Biochemist: How does the starting nanobody sit on its target, a DUF4399 domain-containing protein from Burkholderiales?

Target: MQLTTVFLRRAGVVIAGSLLAASAFAQSVSFVEPLDGATVSSPFKVKFAVKGMDVKPAGDMTAKTGHHHLLINKGAMKAGEMIPMDDMHLHFGKGQTETEVKLPPGQYTLTMQFANGAHQSYGPEWAKSIQVTVK

Starting nanobody: EVQLLESGGGLVQPGGSLRLSCAASGFSISDYQMSWVRQAPGKGPEWVSGIDPYTGTTYYADSVKGRFTISRDNSKNTLYLQMNSLRAEDTAVYYCARHDDSLAVPGGDYRGQGTLVTVSS

Structural biologist: Its CDR3 pairs backbone to backbone with target Glu100 and Lys102, while CDR1, CDR2 and framework Trp47 cover the surface around target Met85, Lys94 and His119. Numbering is sequential along each chain. All structures and outcomes here are computed rather than measured.

Biochemist: What happens with leucine in place of the binder's Gly50 and proline in place of Gly107?

Structural biologist: The mutant ranks lower. Gly50 grazes target Met85, and the Gly107 backbone hydrogen-bonds to target Asp87. Proline lacks an amide hydrogen and leucine adds bulk, but without a reliable pose either explanation is tentative.

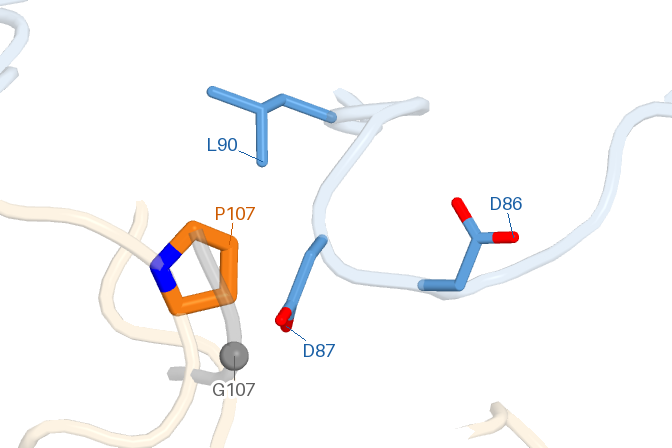
Proline (orange) in place of Gly107 (gray), overlaid on the earlier pose, with target Asp86, Asp87 and Leu90 (blue). The close-ups each come from a single predicted structure, whose polar contacts are dashed; only those that persist from model to model count as bonds in the text.

Biochemist: And glutamate in place of Asp101, with leucine in place of Gly107?

Structural biologist: The predicted effect is positive, and both carry forward. Aspartate forms a salt bridge with target Lys94; the longer glutamate instead hydrogen-bonds to the target's Gly93 and Lys94 backbone and to Gln96, and lies against His91 and Phe92. Leu107 loses the bond to target Asp87, so glutamate's reach seems the likelier cause.

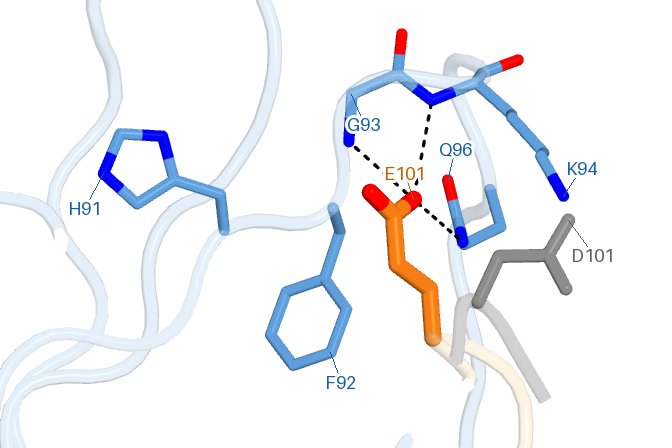
Glutamate in place of Asp101, with target His91 through Lys94 and Gln96.

Biochemist: What about arginine in place of Gln33 and valine in place of Leu103?

Structural biologist: That is expected to be a much weaker binder than the best design so far. Arginine keeps glutamine's contacts with target Met85 and His91, while valine shifts packing from target Glu100 to Lys102. These contacts don't explain the drop.

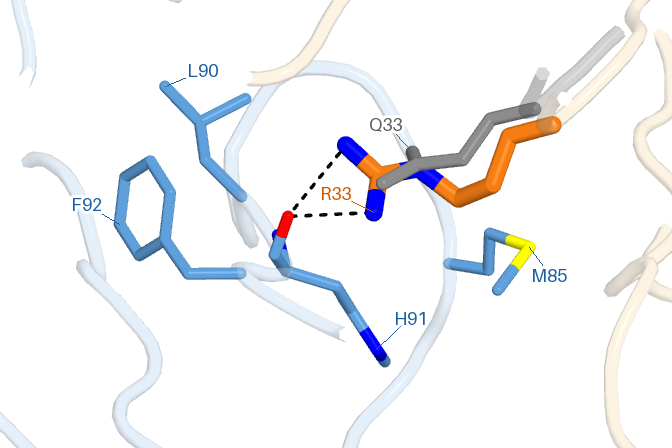
Arginine in place of Gln33, with target Met85 and His91.

Biochemist: Methionine in place of Gln33, with serine in place of Glu101?

Structural biologist: It ranks far lower, with no dependable pose. Methionine cannot replace glutamine's hydrogen bond to the target's His91 backbone, and serine is probably too short to reach glutamate's partners.

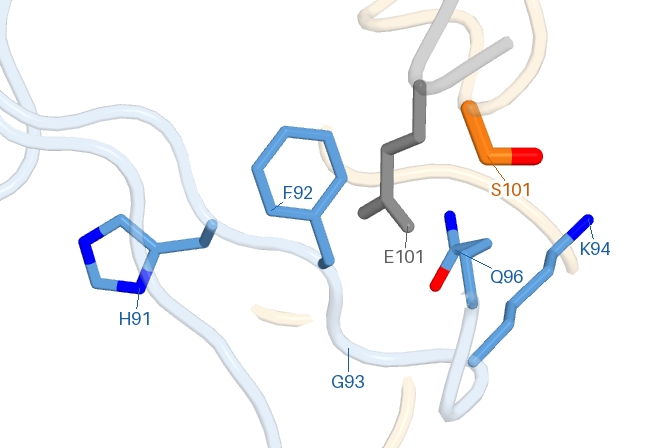
Serine in place of Glu101, with target Gly93, Lys94 and Gln96.

Biochemist: How about glycine in place of Tyr54 and threonine in place of Val105?

Structural biologist: The predicted effect is strongly negative, and the placement is uncertain. Glycine removes a side chain that covers target Ala58, Gly93 and Lys94 and bonds to the Lys94 backbone. Threonine adds polarity where valine rests on target Lys102. Either could matter.

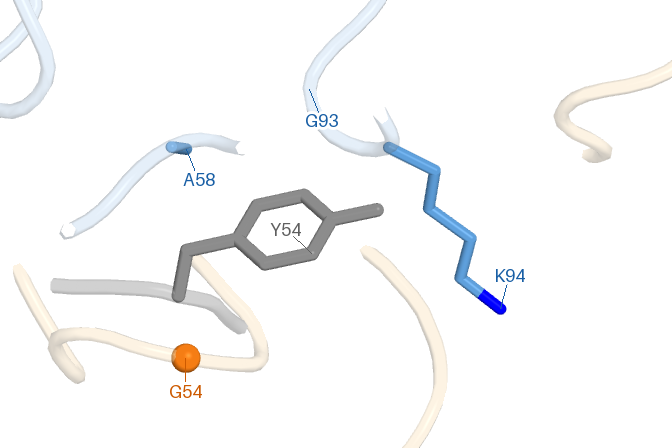
Glycine in place of Tyr54, with target Ala58, Gly93 and Lys94.

Biochemist: Glutamate in place of Asp31, and phenylalanine in place of Leu107?

Structural biologist: This ranks higher and becomes the best design so far. Either acid only brushes target Lys94, but phenylalanine settles against target Asp87, which leucine scarcely reaches. Binder Trp47 also regains packing with target Met85. The ring's broad face may help, though its effect isn't isolated.

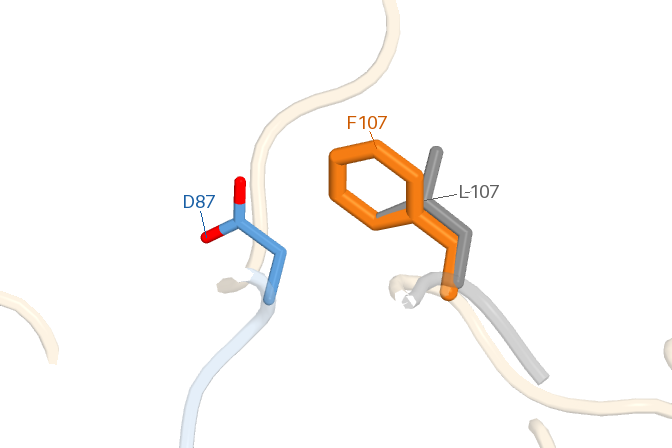
Phenylalanine in place of Leu107, with target Asp87.

Biochemist: What does glycine in place of Ser102 do?

Structural biologist: Much weaker binding is expected. Backbone pairing with target Glu100 survives, but the bond to target Thr99 goes, and neighbouring Glu101 loses its hold on target Phe92 and Gly93. Glycine's flexibility may loosen this stretch of CDR3.

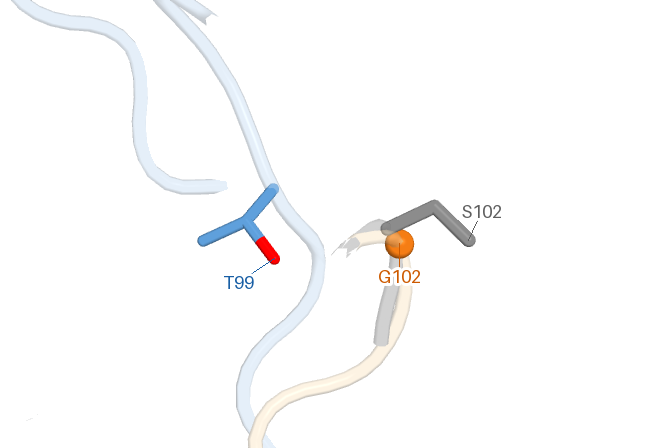
Glycine in place of Ser102, with target Thr99.

Biochemist: And methionine in place of Tyr54, with arginine in place of Phe107?

Structural biologist: The mutant ranks far lower and cannot be placed reliably. Flexible chains replace the rings lying against target Lys94 and Asp87, plausibly fitting those surfaces less well.

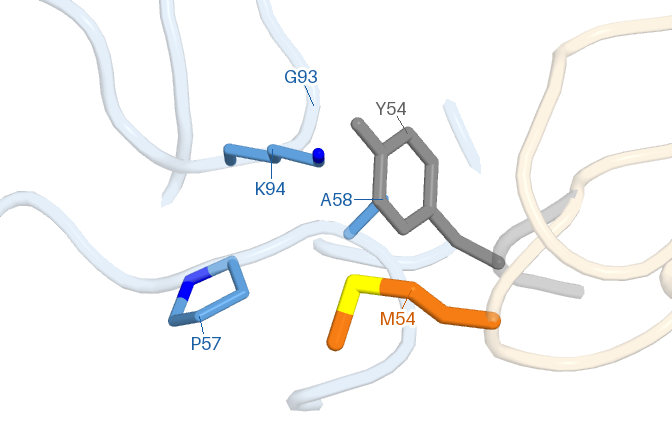
Methionine in place of Tyr54, with target Ala58, Gly93 and Lys94.

Biochemist: Glutamine in place of Tyr54, plus histidine in place of Thr55?

Structural biologist: The predicted effect is large and negative. Histidine meets target Gly59 more closely than threonine does, but glutamine only skims target Gly93 and Lys94. Losing tyrosine's packing and hydrogen bond probably outweighs that gain.

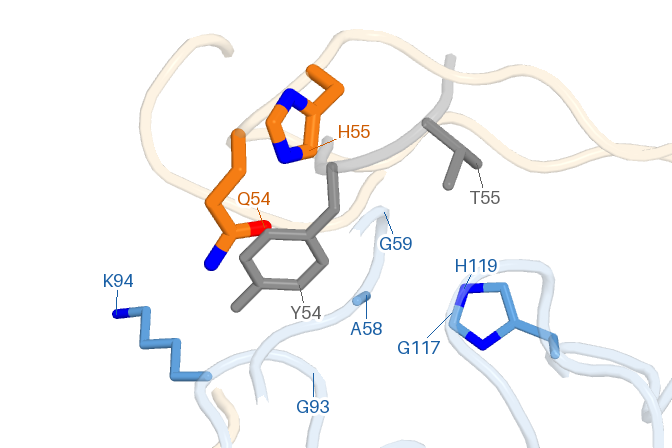
Glutamine in place of Tyr54 and histidine in place of Thr55, with target Gly59, Gly93 and Lys94.

Biochemist: What of glutamate in place of Tyr54 and asparagine in place of Ser102?

Structural biologist: A much weaker binder is predicted. Glutamate forms a salt bridge with target Lys94, but that lysine's backbone loses its bonds to binder positions 54 and 101. Asparagine, like glycine, gives up the bond to target Thr99. Charge pairing apparently cannot compensate.

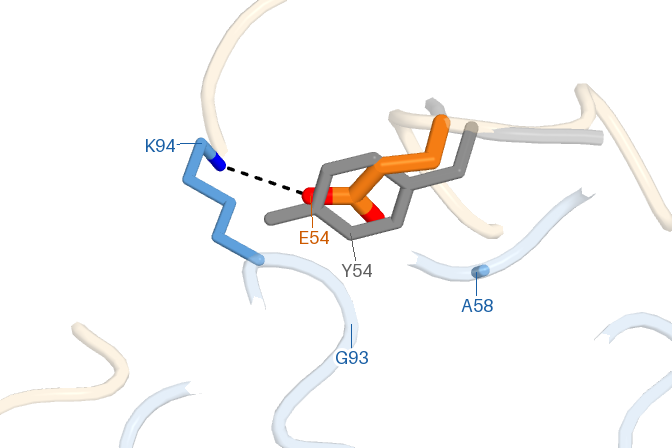
Glutamate in place of Tyr54, with target Ala58, Gly93 and Lys94.

Biochemist: How does methionine in place of Tyr59 fare?

Structural biologist: It is expected to be a stronger binder, and the substitution is kept. Methionine retains tyrosine's packing against target Pro84 and Met85 and adds Met82, suggesting that a pliable nonpolar chain suits this hydrophobic patch. Binder Gln33 also gains hydrogen bonds to the target's Met85 backbone and His91.

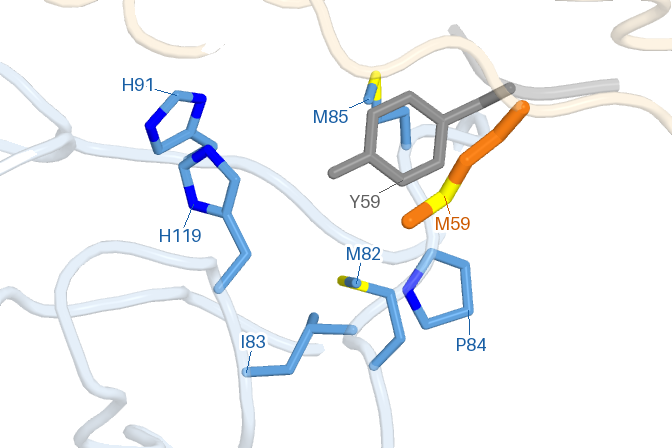
Methionine in place of Tyr59, with target Met82, Pro84 and Met85.

Biochemist: Arginine in place of Glu31, with leucine in place of Ile51?

Structural biologist: The ranking is essentially unchanged, and neither is kept. Position 31 loses its glancing contact with target Lys94, and position 51 stays at the fringe of target Met85. Both seem peripheral.

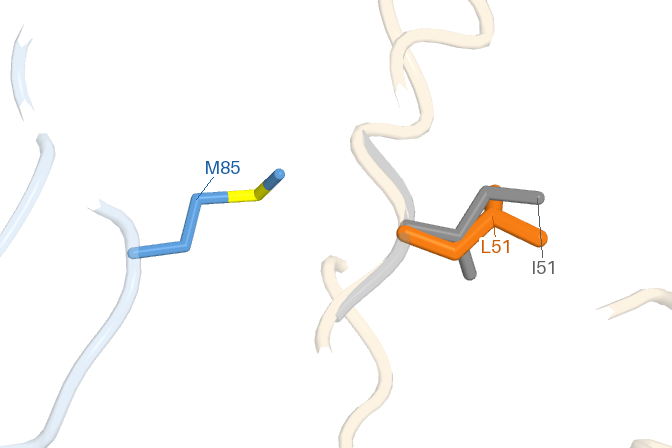
Leucine in place of Ile51, with target Met85.

Biochemist: And lysine in place of Asp52, with glycine in place of Ser102?

Structural biologist: That ranks far lower, with no trustworthy pose. Aspartate fits against target Met85 and hydrogen-bonds to target His119, where a long cation may fit poorly. But Gly102 is already costly alone, so lysine's share is unknown.

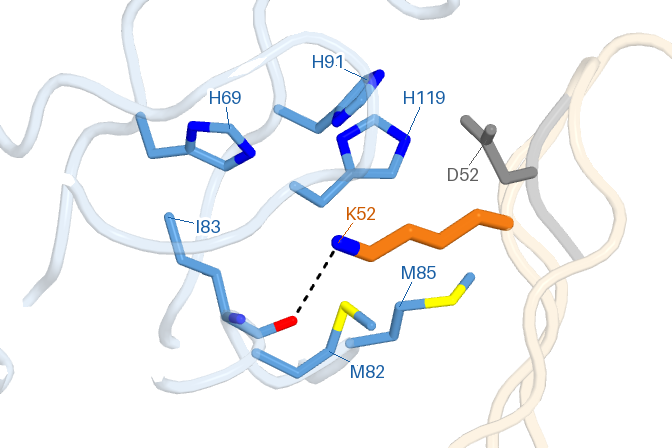
Lysine in place of Asp52, with target Met85 and His119.

Biochemist: What about aspartate in place of Glu101?

Structural biologist: The predicted effect is negative. The salt bridge to target Lys94 returns, at the cost of packing against target His91 and Phe92 and bonds to the Gly93 and Lys94 backbone. This isolates position 101, and suggests that reach matters more than the salt bridge.

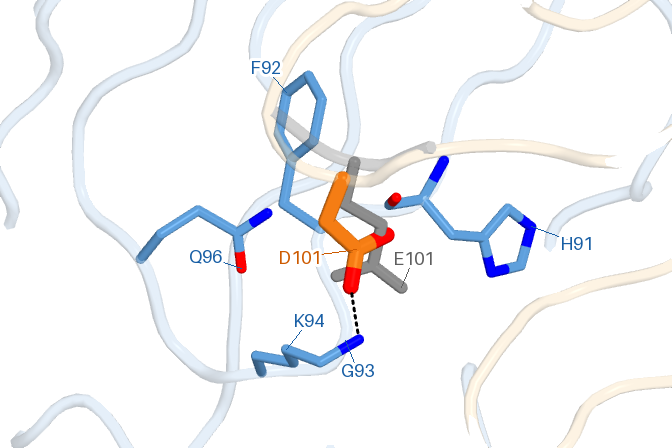
Aspartate in place of Glu101, with target His91 through Lys94 and Gln96.

Biochemist: Tyrosine in place of Met59, and histidine in place of Phe107?

Structural biologist: This mutant is expected to bind much more weakly. Tyrosine misses target Pro84, and Gln33 loses the bonds it gains alongside Met59. Histidine keeps packing against target Asp87 and adds hydrogen bonds without rescuing the pair. Losing methionine probably explains part of the drop.

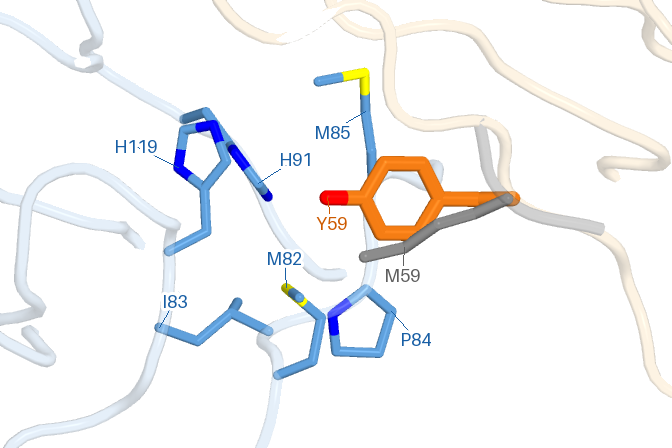
Tyrosine in place of Met59, with target Met82, Pro84 and Met85.

Biochemist: How about glutamate in place of Thr55 and valine in place of Ala104?

Structural biologist: It ranks far lower. Position 55 stays marginal, while valine keeps alanine's backbone pairing and contacts with target Leu90 and Phe92, adding target Val101. Elsewhere, Gln33 and Tyr54 lose contacts with target His91. Extra bulk may shift the binder, though the new charge could also contribute.

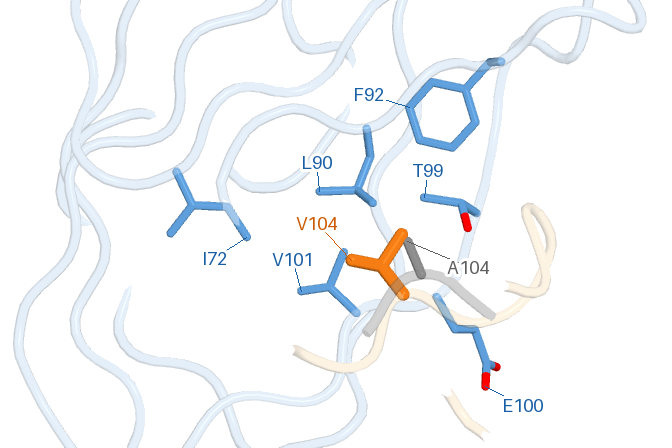
Valine in place of Ala104, with target Leu90, Phe92 and Val101.

Biochemist: Which design ranks highest overall?

Structural biologist: The one carrying Glu31, Met59, Glu101 and Phe107. It ranks far above the start, and its predicted interface is confident.

Its sequence: EVQLLESGGGLVQPGGSLRLSCAASGFSISEYQMSWVRQAPGKGPEWVSGIDPYTGTTMYADSVKGRFTISRDNSKNTLYLQMNSLRAEDTAVYYCARHDESLAVPFGDYRGQGTLVTVSS

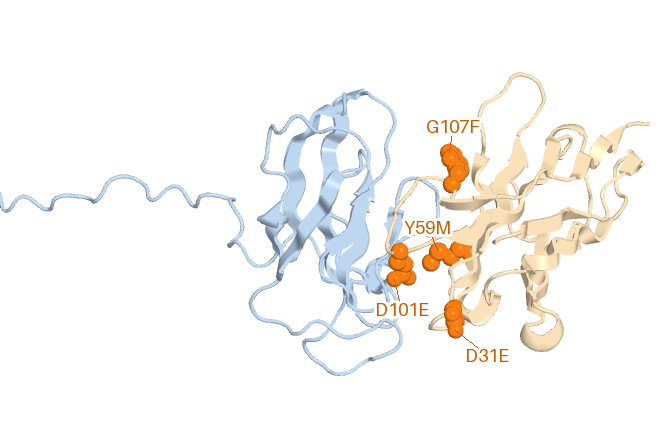
The final complex, with the target pale blue, the binder pale orange and side chains that differ from the start as orange spheres.

Biochemist: So what does this target want from a binder?

Structural biologist: The predictions favor a CDR3 that pairs with the target's backbone through Ser102 and a small Ala104, with glutamate at 101 to reach the target's Gly93 and Lys94 backbone. They favor flexible, nonpolar methionine at 59 against the target's Met82, Pro84 and Met85 patch.

Paired substitutions give less direct support for tyrosine at 54, phenylalanine at 107, and the hydrogen-bonding Gln33 and Asp52, while positions 31 and 51 seem tolerant. The predictions argue against shortening 101 or putting glycine at 102, and probably against removing the ring at 54 or enlarging 104, even when a salt bridge or extra contact comes in return.